Engineer: The target is an HTH gntR-type domain-containing protein from Oceanidesulfovibrio indonesiensis: MAAFRKGATMALERESGLPLWRQVHGILLKEINGGVYRPGERLPSESSLSRRFRVARHTIRRALRSLQEAGVVRTERGRGSIIRDEV

The starting design is a 91-residue minibinder: SEIEEEFIVKGEVKNPFFSPDTLRDRLNYYLPFAIVKRKGKSVIVTAYTKRLIKRAIRRAAKEFKRGVRVEIRKTELKGFPAYSARVTLLQ

This is the structural model for those sequences.
Amino acid sequence: MAAFRKGATMALERESGLPLWRQVHGILLKEINGGVYRPGERLPSESSLSRRFRVARHTIRRALRSLQEAGVVRTERGRGSIIRDEV
Amino acid sequence: SEIEEEFIVKGEVKNPFFSPDTLRDRLNYYLPFAIVKRKGKSVIVTAYTKRLIKRAIRRAAKEFKRGVRVEIRKTELKGFPAYSARVTLLQ
């Protein structure tokens, strides 16, 4: 059985009524838990993520802040987001 | 709901200073972003990263050399996929 293209399943649903930052949070969380980014690894920059998701940088910042508050990432000196590796 | 992972952390059962309340407090300390609640003889830990939950549990058990049983289930927290671990002191 063939599935739809993977890229389509990772796309934002701009007409869903769900805020874009929440969708970005969810996609990144799924990727982190799925091993796309390893513990201790830095996430792509805000600019890179903004381009990838085609959203404003403030949307990316909100999503990253939400991931930080959730204990998924931490902010490193220089404002990068690092996937938490230690308790 | 379906158990995602289940395991034992080996340790002693005779440490009178390690109780469900002590376990809750230590897990809360290691995982300040998690929701940690005592339920009877168990402690329930909810957070978004299964690996950090497991590291915190092993660290607490090792610190006090206290054996525990751990059952982890997938759940949802604030609309996002999450994990809930039930940690029970071995008798």

Where do they meet?

Analyst: Along the target's helices, binder F80 lies against R22, H25 and G26, while binder Y48 touches L29 and A70 and forms a backbone hydrogen bond to N33. The binder's second helix meets the target's tail, R84 to V87. All structures and outcomes here are computed, from predicted complexes assessed at their interface.

Engineer: Call the best design so far the template. The first variant is F33→N/R51→S/F80→V. F33 touches target A70, G71 and R84; R51 meets target P39 and R84 and salt-bridges D85; F80 covers the helical patch.

Analyst: It ranks far worse, with no reliable binding pose. Removing two rings and a salt bridge probably costs too much, though their shares are unknown.

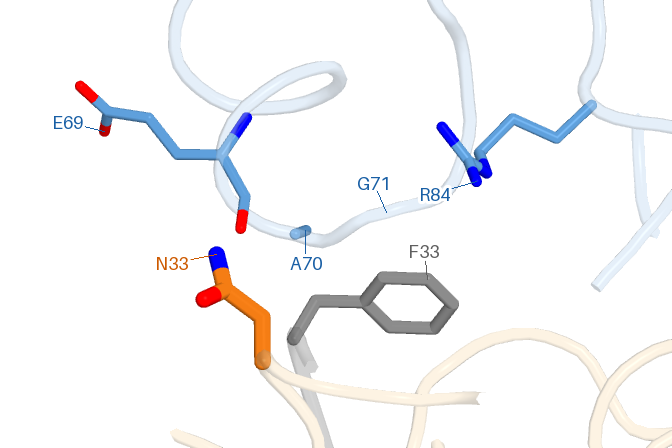
F33→N overlaid on the template pose, with the old side chain gray, the new one orange, and target E69, A70, G71 and R84 blue. Only one of the repeated predictions is pictured each time, with dashes for its possible hydrogen bonds; the text goes by what most predictions agree on, which may be fewer bonds.

Engineer: What about R58→E, in the second helix? R58 has no lasting target contact.

Analyst: It is predicted to be neutral, so the template stays. E58 has none either, which may explain why reversing the charge matters little.

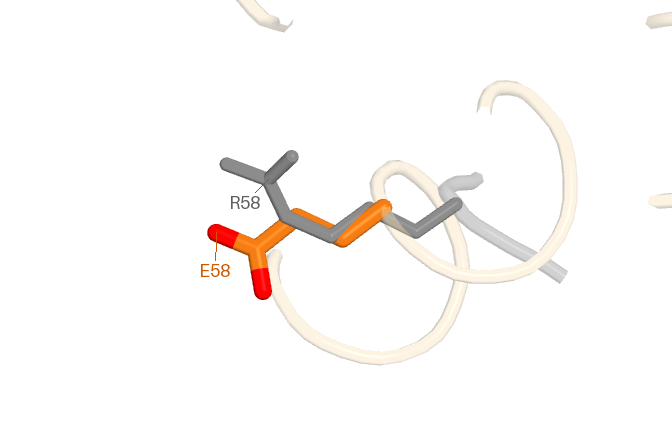
R58→E, with no target residue close enough to draw.

Engineer: And F33→Q/R55→Q/F64→Y? F33 sits on target A70, G71 and R84, R55 hydrogen-bonds to target D85's backbone, and F64 makes no steady contact.

Analyst: The modelled interface improves, and this becomes the template. Q33 gives up target R84 and Y64 stays uninvolved, but Q55 lies against target E86 and V87 and hydrogen-bonds to V87's backbone. Binder R59 also reaches V87. A fuller grip on the tail is a plausible cause, although no edit is isolated.

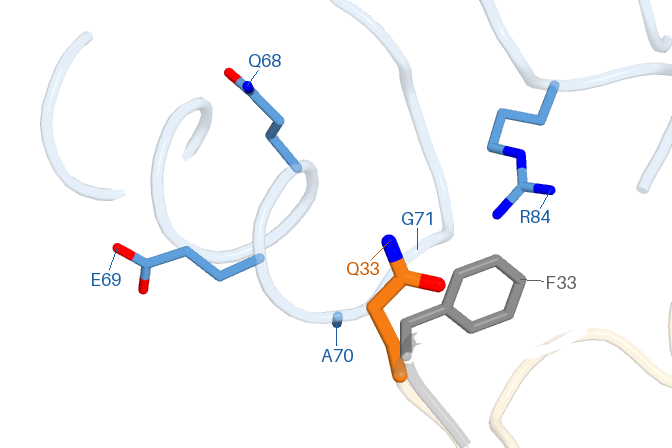
F33→Q beside target A70, G71 and R84.

Engineer: How does R51→N/L52→A/F80→M fare? R51 contacts target P39, R84 and D85; L52, target R84, E86 and V87; F80, target R22, H25 and G26.

Analyst: The predicted effect is strongly negative, and no convincing complex emerges. The edits may weaken the tail and helix contacts at once.

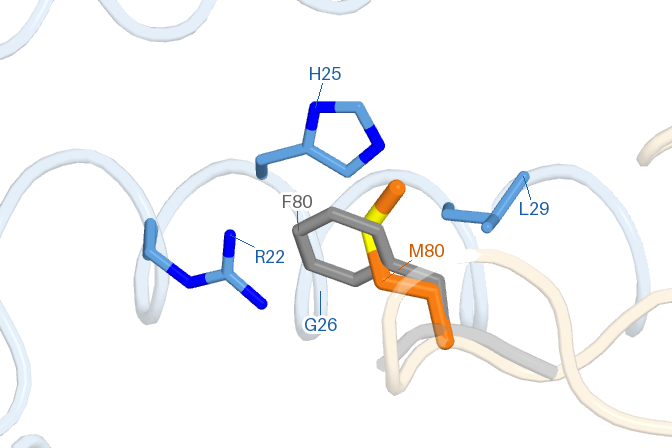
F80→M overlaid on the template pose, near target R22, H25, G26 and L29.

Engineer: Take Y83→R, on a binder strand. The tyrosine only grazes target N33.

Analyst: That ranks far worse. R83 holds no steady contact, while binder Y48 gains target V72. These contacts don't explain the drop; perhaps the ring supports the binder's own fold.

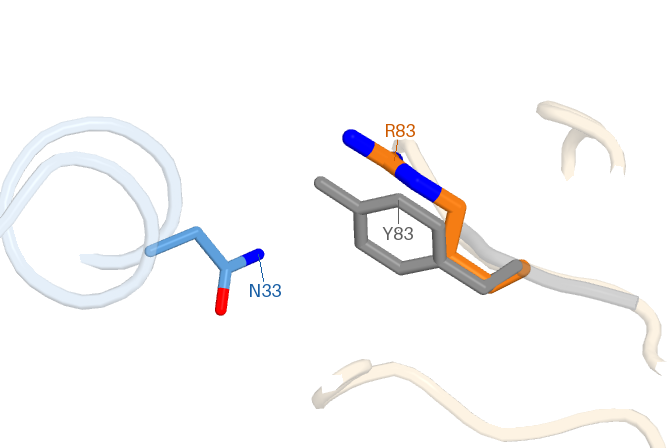
Y83→R near target N33.

Engineer: What of R51→H? The arginine touches target P39 and D85 and hydrogen-bonds to the backbones of R84 and D85.

Analyst: It is predicted to be beneficial and is carried forward. H51 still touches P39 and D85, without those hydrogen bonds. Binder T49 gains target V72, binder K50 a backbone hydrogen bond to target N33, and binder L52 target D85. The compact ring may let its neighbors settle closer.

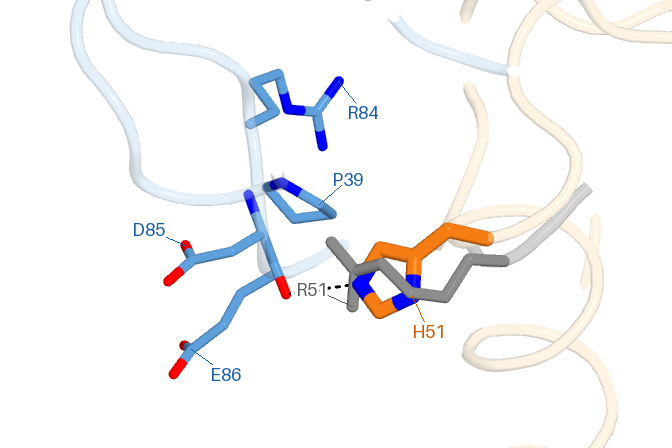
R51→H among target P39, R84, D85 and E86.

Engineer: Next is Y48→D, at the loop tyrosine that meets target L29, A70 and N33.

Analyst: The modelled interface deteriorates sharply, leaving no dependable pose. A short, charged side chain probably suits the nonpolar L29 and A70 poorly.

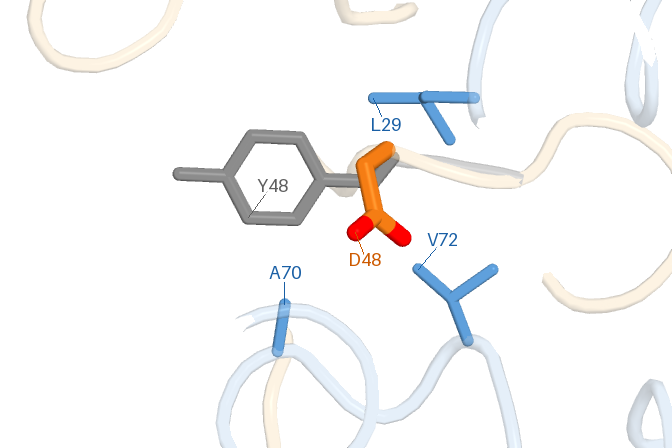
Y48→D overlaid on the template pose, near target L29, A70 and V72.

Engineer: And L31→S/L52→I/G79→K? L31 brushes target V87, L52 lies along target R84 to V87, and G79 skims target R22.

Analyst: This is predicted to be highly damaging, and the binder cannot be placed with confidence. Isoleucine's branching could disturb the helix, or lysine could repel R22, but the causes are entangled.

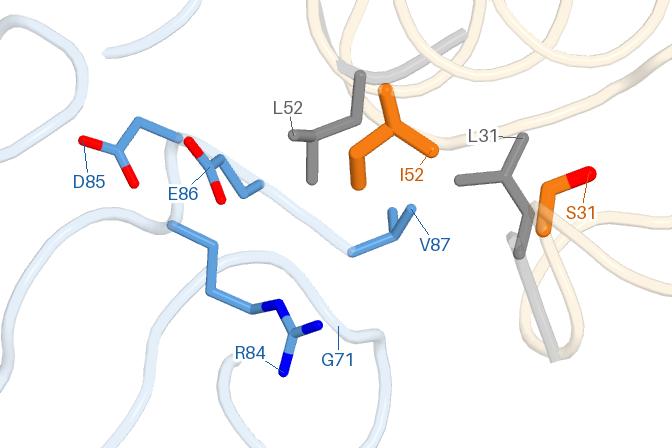
L52→I and L31→S with target G71 and R84 to V87.

Engineer: Consider T49→V/T75→S/Y83→F. T49 touches target V72, T75 has no stable contact, and Y83 now rests on target N33.

Analyst: The predicted effect is positive, so all three enter the template. Their partners are unchanged. Valine replaces a hydroxyl with a methyl beside nonpolar V72, and phenylalanine keeps the ring without its hydroxyl. Cheaper burial may help, though no edit can be credited alone.

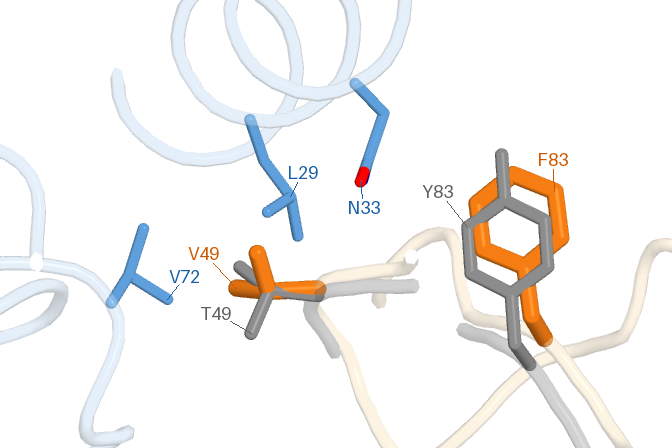
T49→V and Y83→F with target L29, N33 and V72.

Engineer: What does Y48→V do, given the tyrosine's contacts with target L29, A70 and N33?

Analyst: It ranks worse. V48 keeps L29 and the backbone hydrogen bond to N33 but loses A70. Valine seems too short to span the patch.

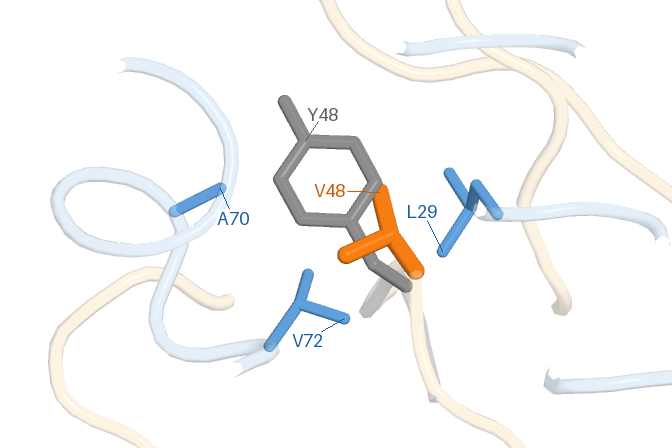
Y48→V beside target L29, A70 and V72.

Engineer: Then Q33→T/R59→N/F80→E? Q33 touches target A70, R59 target V87, and F80 target R22 and H25.

Analyst: The set is predicted to be strongly deleterious. T33 and N59 make only glancing contact, and binder L52 loses target E86. E80 keeps H25 and salt-bridges R22, but that charge pair apparently cannot offset the lost packing.

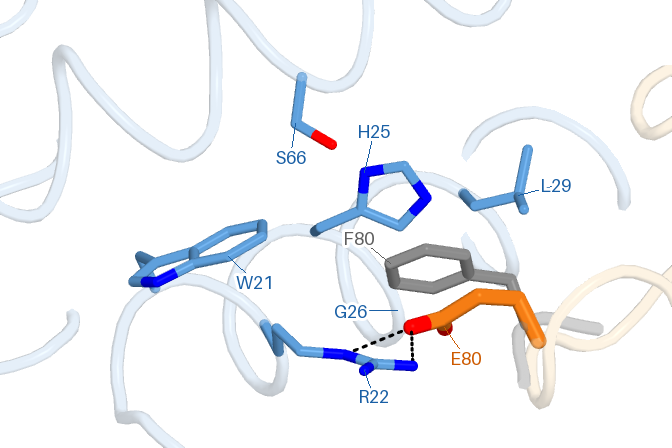
F80→E near target R22, H25 and G26.

Engineer: How about Q33→D/H51→S/F80→E? Q33 and F80 start with those same partners; H51 touches target P39 and now hydrogen-bonds to R84's backbone.

Analyst: It ranks far worse and yields no trustworthy pose. Two contacting rings disappear, which may loosen both ends of the site.

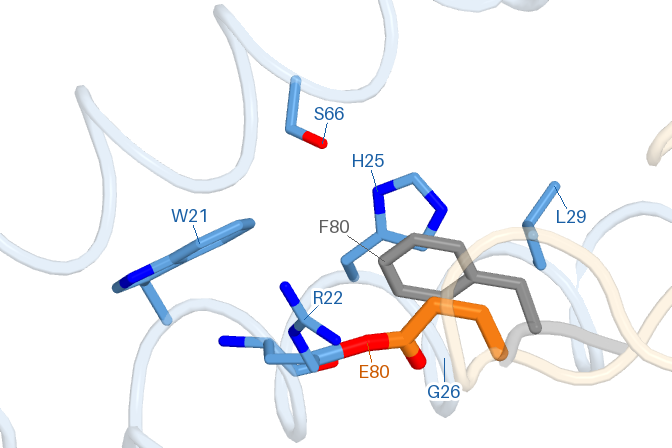
F80→E with target W21, R22, H25 and L29.

Engineer: And Y30→G/V49→I/K78→L? Y30 rests on target V87, V49 on target V72, and K78 now just brushes target R22.

Analyst: The modelled interface deteriorates greatly. I49 keeps V72, L78 forms a backbone hydrogen bond to R22, and binder Q33 bonds to target E69's backbone, but G30 hardly reaches V87. Glycine may both uncover the tail and destabilize the binder's first helix, though it isn't tested alone.

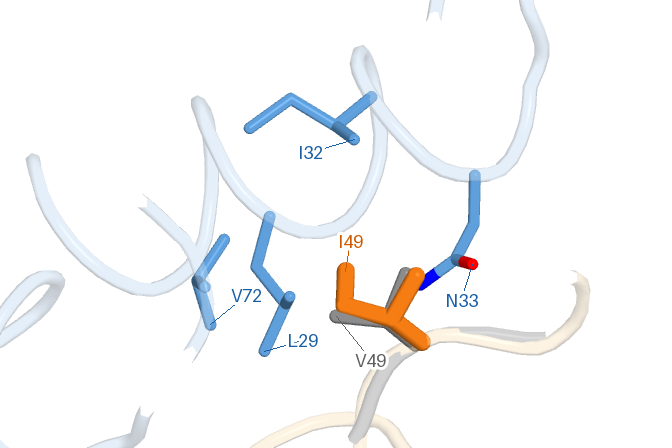
V49→I among target L29, I32, N33 and V72.

Engineer: What about Y30→W/R59→V/G79→V? Y30 and R59 both touch target V87, and G79 grazes target R22.

Analyst: The predicted effect is severely negative, with no credible placement. Reshaping the surroundings of V87 or straining the glycine loop could each contribute.

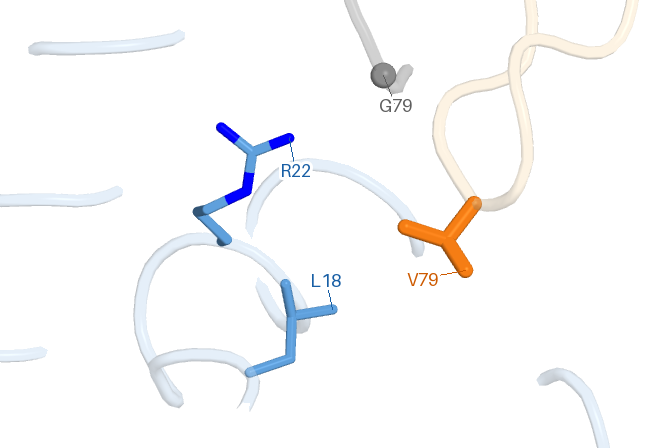
G79→V overlaid on the template pose, near target L18 and R22.

Engineer: Take Q55→K/K78→D/F80→E. Q55 touches target E86 and V87 and hydrogen-bonds to the backbones of D85 and V87. K78 skims target R22, and F80 covers target R22 and H25.

Analyst: This ranks far worse, and its pose is unresolved. The new charges look complementary to the target, yet probably cannot replace the amide's hydrogen bonds and the ring's packing.

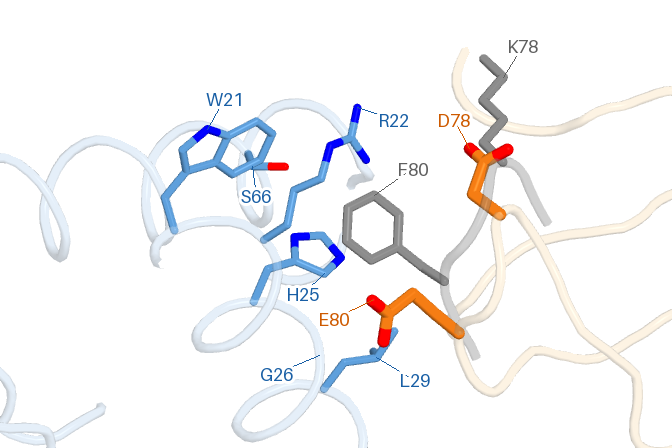
F80→E and K78→D near target R22, H25 and G26.

Engineer: Next, Q55→L/A56→Y/G79→I? Q55 holds the tail as before, while A56 and G79 lightly touch target V87 and R22, respectively.

Analyst: They are predicted to be very damaging together, and no reliable complex forms. Leucine lacks the amide for hydrogen bonding, and the other edits may add unwelcome bulk.

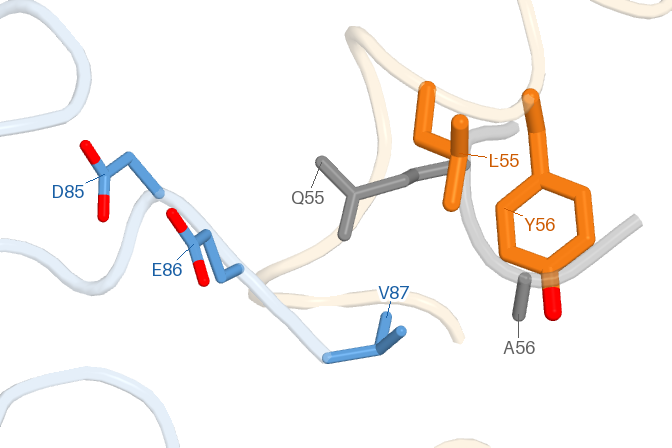
Q55→L and A56→Y overlaid on the template pose, beside target D85, E86 and V87.

Engineer: How does Y48→L/V49→I/P81→W fare? Y48 meets target L29, A70 and N33; V49, target V72; P81, target G26 and K30.

Analyst: It ranks far worse. L48 trades target A70 for V72, I49 adds target L29 and I32, and W81 contacts target F4 and R5 instead of the helix. Binder R59 also salt-bridges target E86. The gains apparently don't replace the original fit of tyrosine and proline.

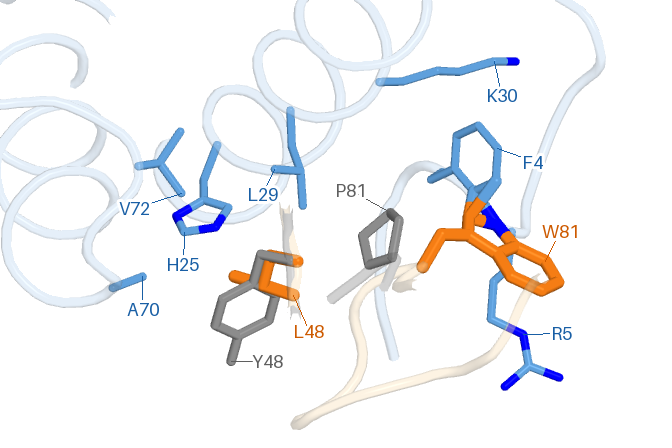
Y48→L and P81→W with target F4, R5, L29, K30, A70 and V72.

Engineer: And H51→Y, where histidine touches target P39 and bonds to R84's backbone?

Analyst: It is predicted to be tolerated, with no clear gain, so the template keeps histidine. Y51 preserves both contacts, suggesting either ring serves. Binder R59 gains a salt bridge to target E86, while binder L52 loses target D85.

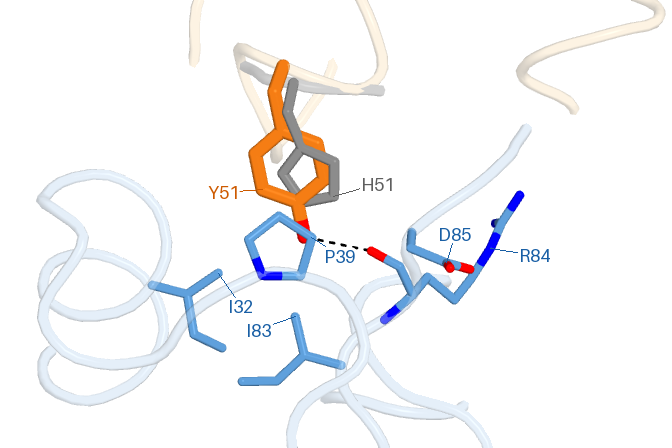
H51→Y near target P39, R84 and D85.

Engineer: What does G79→I do alone? That loop glycine scarcely reaches target R22.

Analyst: The modelled interface deteriorates steeply. I79 now presses against R22, binder Q33 gains target G71, and binder R59 bonds to target V87's backbone, but binder Y30 loses V87. Every variant replacing this glycine ranks far worse, so the loop may need its small size or backbone freedom.

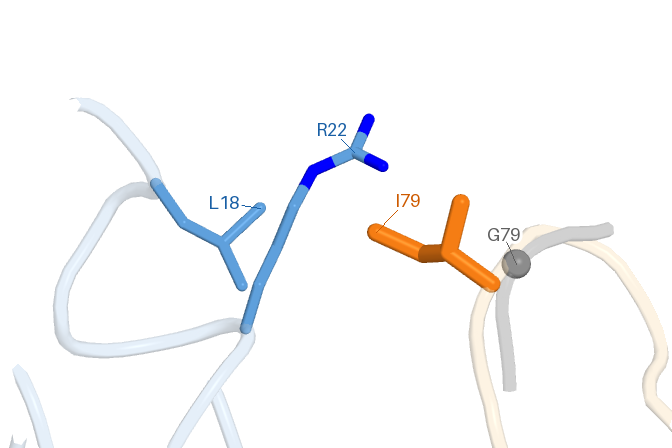
G79→I beside target L18 and R22.

Engineer: Which design ranks best overall?

Analyst: The template carrying F33→Q/T49→V/R51→H/R55→Q/F64→Y/T75→S/Y83→F ranks far better than the start, with a confident predicted interface: SEIEEEFIVKGEVKNPFFSPDTLRDRLNYYLPQAIVKRKGKSVIVTAYVKHLIKQAIRRAAKEYKRGVRVEIRKSELKGFPAFSARVTLLQ

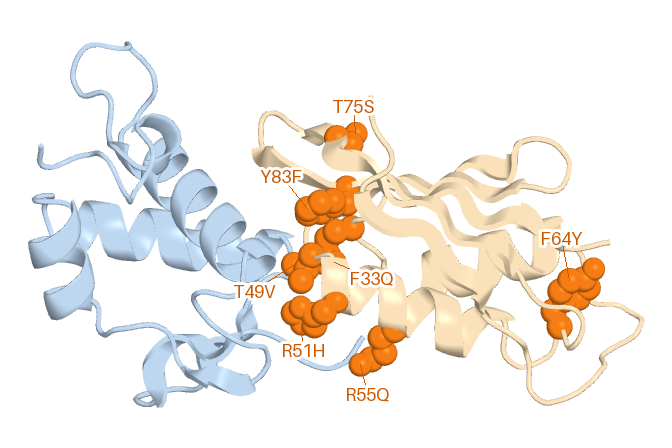
The final complex, with the target pale blue, the binder pale orange and side chains that differ from the start as orange spheres.

Engineer: So what does this target want from a binder?

Analyst: The predictions favor fitted, mostly uncharged contacts. Around the target's helices, that means an aromatic Y48 spanning target L29 and A70, a small nonpolar V49 on target V72, and a ring at binder 83 beside target N33, which also takes backbone hydrogen bonds from binder Y48 and K50. Binder F80 and P81 cover target R22, H25, G26 and K30, though neither is edited alone.

At the tail, they favor a polar ring at binder 51 against target P39, a nonpolar L52 along target R84 to V87, and an amide at binder 55 for the backbone, with binder Y30 and R59 flanking target V87. Apart from position 51, that evidence comes from combined edits.

They disfavor shrinking binder Y48, putting arginine at binder 83, enlarging binder G79, and combinations that trade binder F80's ring for a charge.